# Side-chain swaps in an antibody against a Pseudomonas aeruginosa SMI1/KNR4 family protein

A loop histidine, set among acidic residues, marked the site studied on this SMI1/KNR4 family protein from Pseudomonas aeruginosa. The site also included an aromatic patch and a helix of mixed charge.

Target sequence: MPYSRGGRFLSIGEIARESKLWSNLLNTGAFKGFKPEPQSGVAATWWSDLWIPFAANDEGDCICLDLEPAAEGAKGQVIQVWHDDGGREVLAGSFEKFVSDILR

Starting antibody Fv: VH: QVQLVQSGAEVKKPGASVKVSCKASGYGFRMYTIHWVRQAPGQGLEWMGNINPYNGDTNYAEKFKNRVTMTRDTSISTAYMELSRLRSDDTAVYYCARSLPVIALDYWGQGTLVTVSS VL: DIVMTQSPLSLPVTPGEPASISCRSSQNLDDDDVYYVLEWYLQKPGQSPQLLIYKNSWRKSGVPDRFSGSGSGTDFTLKISRVEAEDVGVYYCFQTAKSPLTFGQGTKVEIK

A model of the two together, with the target as the first chain:
């Protein structure tokens, strides 16, 4: 089911491949010099391998389950990751809340 | 609004050099890799190389490695491609295009015709 | 170098009918943990190329949903479910798996 933010949920196989795409980019230095601008509670990094991309849009952005939040964040919070901007915003405090919000 | 505006057409003799410019506007120039792609008349697209505008690192196709230099001036958001020791089969339209790591070549310049003739 | 071979090279179509363009790579593009390295571009007459599809099958924002990309490994396909007059031009596949990055030779789509 598509979510209302201009993208869709990914299958398990798609999640794995999307995660590997971002991990390979991180490990090869593709984000060198990019400056993260996270919301409080999100780690100050462009990408983390503990961010699980479960939805993506046609602009290269994704929505992640955050398994490595900063001190004020909740493990399992849902965050927006932009491909071309350092903003990292908390969309919901949990996956259940996120799904509840888009079903309203 | 994103734009890549290239310098004008050039006519060169064999053995000369040409330097094509690509001026970017409407986005953060240092975040997007600039690629150079050429197209000989009636032919397909050929990737020449790219440059990371943040640090100036380049990757060149082996075919051009000894004749091409890609540079940038971040203060004026401009990338450059210089091709030396020109020969008649370098006659082509030369394009610049930008990319981010996740997104492909989403915006292209208008192209610059370089004609090499005796 | 990875050679990308497109078929057909010329594709005359009637508006409203489907079209399909094949792109085959000389090497497997899905080597261990390398994914999403195939893109499709359209060059309309007199214009610069424009991105249609990236990551094998993802439509760039603003590209009509009649365009779809599919494939993996060595075989990739671009489909147009109902060709429109504005779809004429030359279609290129492009691989980013290995340097040098390489285009297919192009498929010219035109109204017959």

All structures, and every gain, loss or tie, were computed estimates rather than measurements. Numbering runs sequentially along each chain, and residues without a heavy-chain or light-chain label belong to the target. Each variant was built on and compared with the baseline, the best design up to that point.

## Heavy-chain M31F+S99G

Heavy-chain M31 lay against F34, W46 and D84, while heavy-chain S99 had no stable contact. Swapped into the baseline, the pair left predicted binding about the same and was not kept. The phenylalanine touched the same residues as the methionine, suggesting that this patch accepted either hydrophobic side chain.

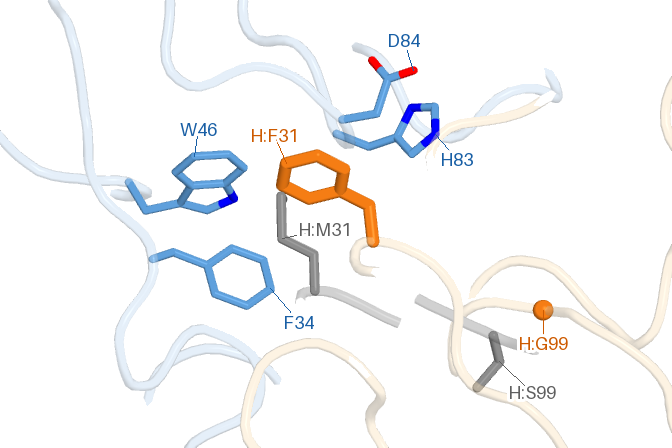
Heavy-chain M31F+S99G near F34, W46, H83 and D84, with old side chains gray, new ones orange and target residues blue. Here and below, any dashes link polar atoms that lie close in one sampled model; the text follows the consensus of the predictions, so the two can differ.

## Light-chain V34S+K55M

Light-chain V34 grazed N24, and light-chain K55 formed a salt bridge with E18 and touched L21. The swaps severely undermined the modelled interaction, and no reliable pose emerged. Methionine cannot pair with a glutamate's charge, a plausible cause, although neither swap was tested alone.

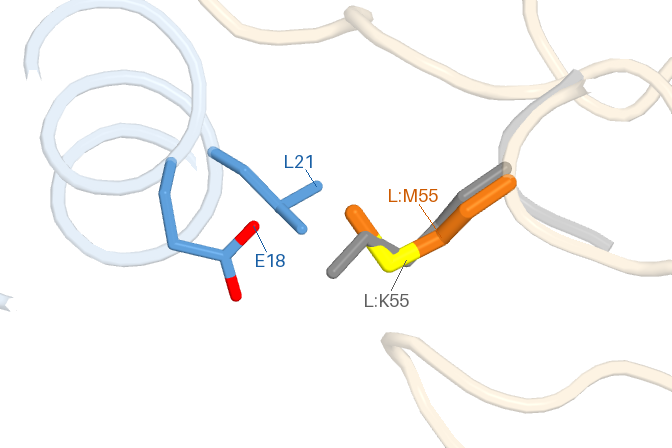
Light-chain K55M near E18 and L21, with the variant laid onto the baseline pose.

## Heavy-chain L100N + light-chain R59K

Heavy-chain L100 rested against F34, H83 and D84, and light-chain R59 brushed D58. The prediction was a probable improvement, and the variant became the baseline. The asparagine hydrogen-bonded to H83 and the E59 backbone, while the lysine made no lasting contact. A small amide may have suited these polar loops better than leucine.

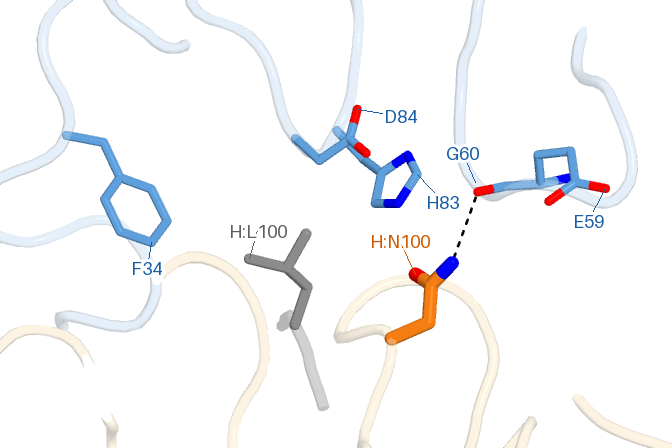
Heavy-chain L100N among F34, E59, G60, H83 and D84.

## Heavy-chain Y32Q + light-chain Y36F

Heavy-chain Y32 hydrogen-bonded to H83 and D84 and lay against both; light-chain Y36 hydrogen-bonded to R17 and covered R17 and L21. This variant was predicted to bind far worse. The glutamine kept only the H83 bond, and the phenylalanine kept its packing but not the R17 bond. Either loss could have contributed.

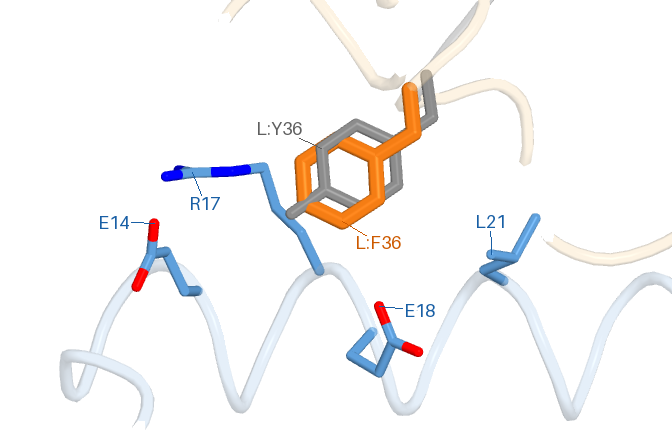
Light-chain Y36F beside E14, R17, E18 and L21.

## Light-chain Y35R+Y36R

Both tyrosines touched R17, with light-chain Y35 also reaching K20 and light-chain Y36 reaching L21. The binder bearing two arginines underperformed the baseline in the predictions. Light-chain R35 found no stable partner, and light-chain R36 sat close to R17, where like charges probably repelled.

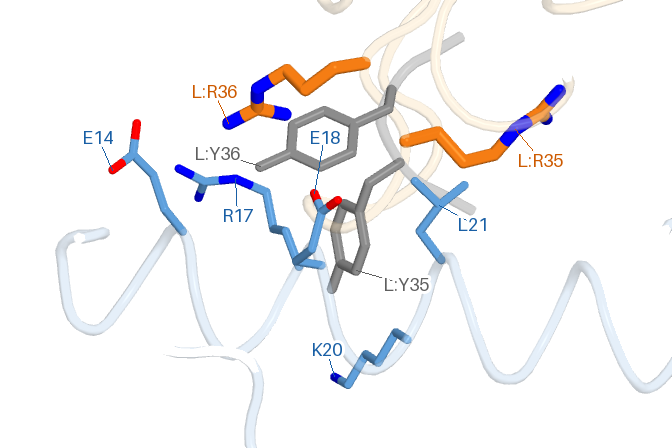
Light-chain Y35R+Y36R near R17, K20 and L21.

## Heavy-chain Y32H+D106Q

Heavy-chain Y32 engaged H83 and D84, whereas heavy-chain D106 had no consistent contact. The swaps reinforced the modelled interaction and were carried forward. The histidine retained the H83 hydrogen bond and packing against both residues, and the glutamine hydrogen-bonded to E59. Removing a negative charge near the acidic D58 and E59 may also have helped.

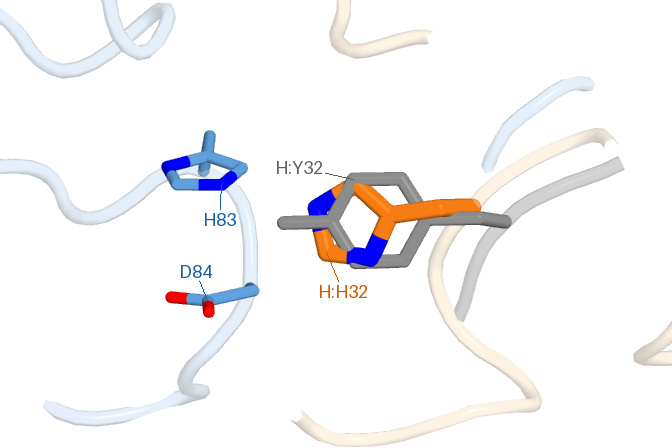
Heavy-chain Y32H beside H83 and D84.

## Heavy-chain M31F+S99G

In this baseline, heavy-chain M31 still touched F34, W46 and D84, and heavy-chain S99 still lacked a partner. The computed verdict was a probable improvement, and both swaps were kept. The phenylalanine occupied the same patch, while heavy-chain N52 gained a hydrogen bond to the A30 backbone and heavy-chain D57 a salt bridge with K32. Because this pair had earlier tied, its benefit apparently depended on the intervening swaps.

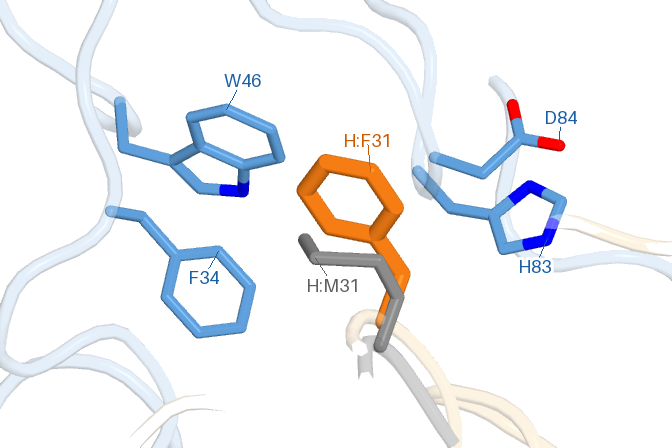
Heavy-chain M31F near F34, W46, H83 and D84.

## Heavy-chain F31Y + light-chain Y36L

Heavy-chain F31 sat against F34, W46 and D84, and light-chain Y36 against R17 and L21. The variant was expected to bind much more weakly. Both new side chains kept those partners, so their own contacts did not explain the drop. Elsewhere, hydrogen bonds to A30 and K20 disappeared.

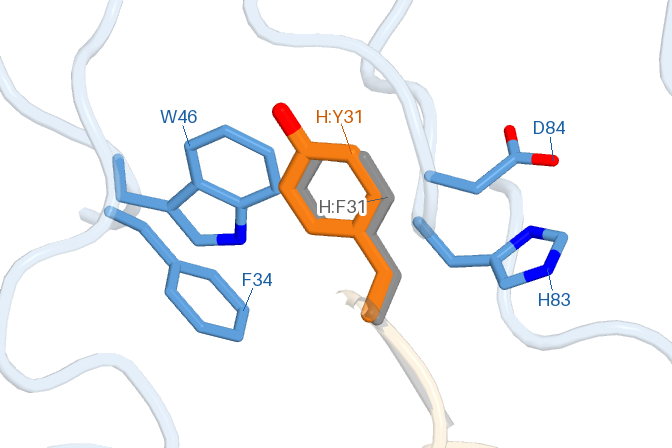
Heavy-chain F31Y near F34, W46, H83 and D84.

## Heavy-chain Q106R + light-chain V34L

Heavy-chain Q106 hydrogen-bonded to E59, and light-chain V34 skimmed N24. The binder bearing these swaps fell far short of the baseline in the predictions. The leucine remained peripheral, and the arginine formed salt bridges with D58 and E59, but polar contacts to H83, A30 and K32 were lost. Accommodating the longer side chain may have disturbed the rest of the heavy-chain interface.

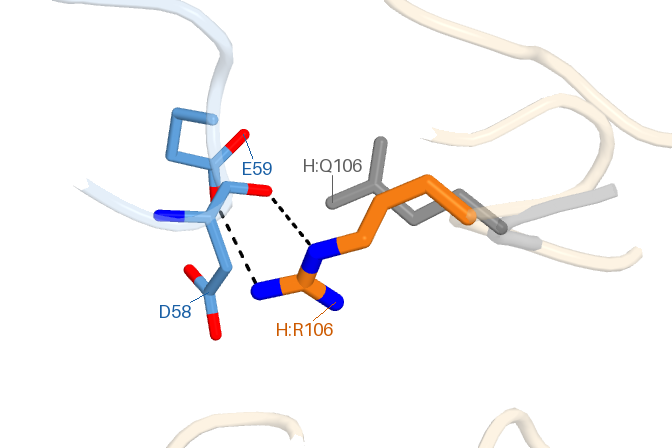
Heavy-chain Q106R beside D58 and E59.

## Heavy-chain I103H + light-chain Y36W

Heavy-chain I103 touched D58, and light-chain Y36 touched R17 and L21. With these swaps, the computed interaction was greatly weakened. The histidine contacted the stretch from N57 to G60, while the tryptophan traded L21 for E14. Links to A30, K32 and the D58 backbone broke elsewhere, suggesting that the new rings fitted at the expense of established contacts.

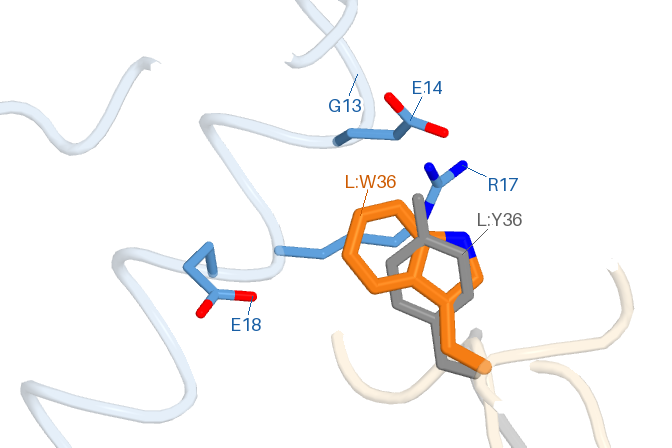
Light-chain Y36W near G13, E14, R17 and E18, with the old binder laid onto the new pose.

## Light-chain Y36H+Y54H

Light-chain Y36 spanned R17 and L21, and light-chain Y54, a framework residue, leaned on D58. The prediction was a probable impairment. Light-chain H54 added a hydrogen bond to D58, but light-chain H36 no longer reached L21. The smaller, more polar ring may have covered the helix less well.

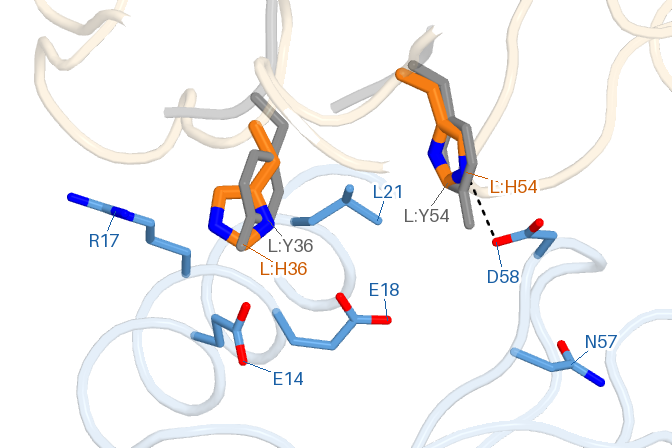
Light-chain Y36H+Y54H near R17, L21, N57 and D58.

## Heavy-chain N52I + light-chain D32W

Heavy-chain N52 hydrogen-bonded to the A30 backbone, and the backbone of light-chain D32 to K20. This variant was predicted to bind about equally well and was not retained. The isoleucine settled against A30 and F34, while the tryptophan made no stable contact. Hydrophobic packing may have offset the lost hydrogen bonds.

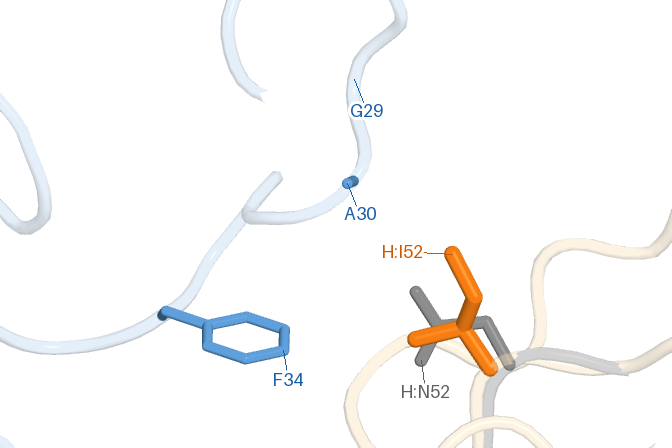
Heavy-chain N52I beside G29, A30 and F34.

## Heavy-chain N52F + light-chain K60N

Heavy-chain N52 bonded to the A30 backbone, and light-chain K60 formed a salt bridge with D58. Introduced into the baseline, the swaps sharply impaired predicted binding, and the antibody could not be placed with confidence. The ring may have been too bulky where isoleucine had fitted, or the lysine's charge may have been needed.

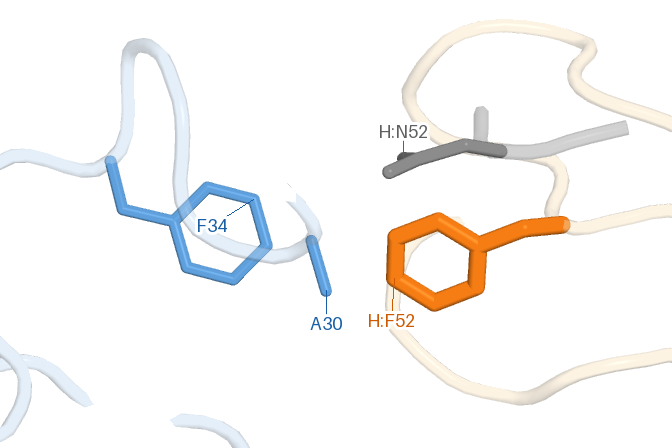
Heavy-chain N52F near A30 and F34.

## Heavy-chain N100L+Q106N

Heavy-chain N100 hydrogen-bonded to the backbones of D58 and E59, and heavy-chain Q106 to E59. The swaps strongly undermined the modelled interaction. The leucine touched E59 and H83 without hydrogen bonding, and the shorter asparagine scarcely reached D58 and E59. This suggested that the acidic loop favored amides positioned within bonding distance.

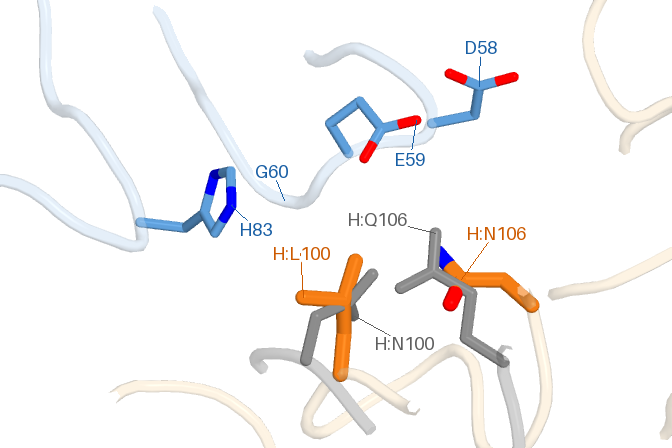
Heavy-chain N100L+Q106N among D58, E59, G60 and H83.

## Heavy-chain R98K + light-chain S61Y

Heavy-chain R98 formed a salt bridge with E59, and light-chain S61 hydrogen-bonded to D58 through both side chain and backbone. The computed result was a probable wash, leaving the baseline unchanged. The lysine lost the salt bridge, while the tyrosine kept the backbone bond and reached R5 and G6, perhaps in compensation.

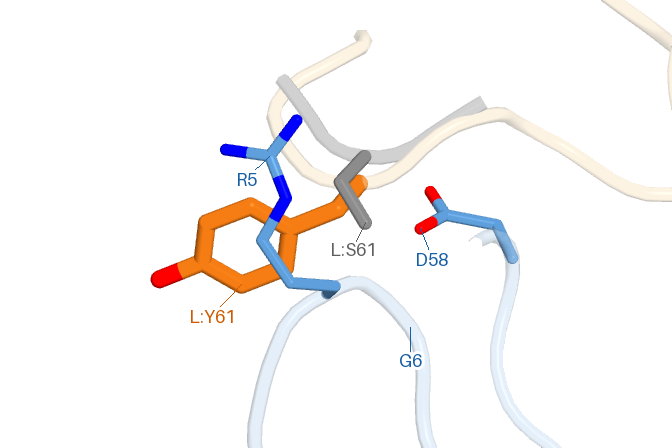
Light-chain S61Y near R5, G6 and D58.

## Heavy-chain H32Y+V102K

Heavy-chain H32 hydrogen-bonded to H83, and heavy-chain V102 nestled among L21, D58 and G60. The binder bearing both swaps was predicted to perform far below the baseline and had no dependable pose. Earlier baselines had tolerated the tyrosine, so the likelier cause was a long, charged lysine in the valine's place.

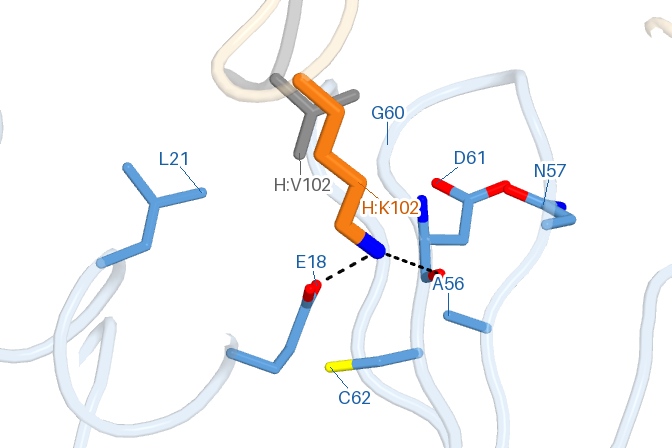
Heavy-chain V102K near E18, L21, N57, G60 and D61.

## The best design and what the target favored

The best design carried heavy-chain M31F+Y32H+S99G+L100N+D106Q and light-chain R59K. It was predicted to bind far better than the start, with a confidently modelled interface.

Final sequence: VH: QVQLVQSGAEVKKPGASVKVSCKASGYGFRFHTIHWVRQAPGQGLEWMGNINPYNGDTNYAEKFKNRVTMTRDTSISTAYMELSRLRSDDTAVYYCARGNPVIALQYWGQGTLVTVSS VL: DIVMTQSPLSLPVTPGEPASISCRSSQNLDDDDVYYVLEWYLQKPGQSPQLLIYKNSWKKSGVPDRFSGSGSGTDFTLKISRVEAEDVGVYYCFQTAKSPLTFGQGTKVEIK

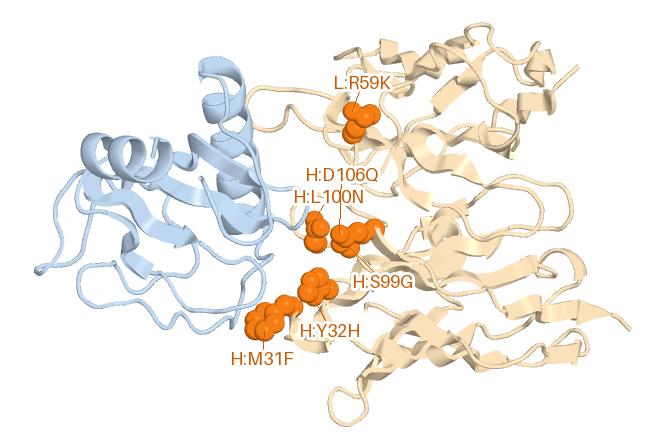
The whole final complex, with the target pale blue, the binder pale orange and side chains that differ from the start as orange spheres.

Because every variant combined two swaps, preferences at single positions remained inferences. At the acidic D58 and E59 loop, the predictions favored neutral hydrogen-bonding side chains, heavy-chain N100 and heavy-chain Q106, with light-chain K60 supplying a countercharge. They favored heavy-chain H32 against H83 and a compact hydrophobic residue at heavy-chain position 102. Heavy-chain F31 on the F34 and W46 patch, together with heavy-chain G99, helped only once the other retained swaps were present.

Along the target's helix, the predictions favored keeping light-chain K55 opposite E18 and light-chain Y36 across R17 and L21; every variant replacing that tyrosine fared worse. They argued against positive charge beside R17 and, in the heavy chain, against lysine at 102, arginine at 106 and possibly a large ring at 52. New local contacts brought no predicted benefit when they came with the loss of the established links to A30 and K32.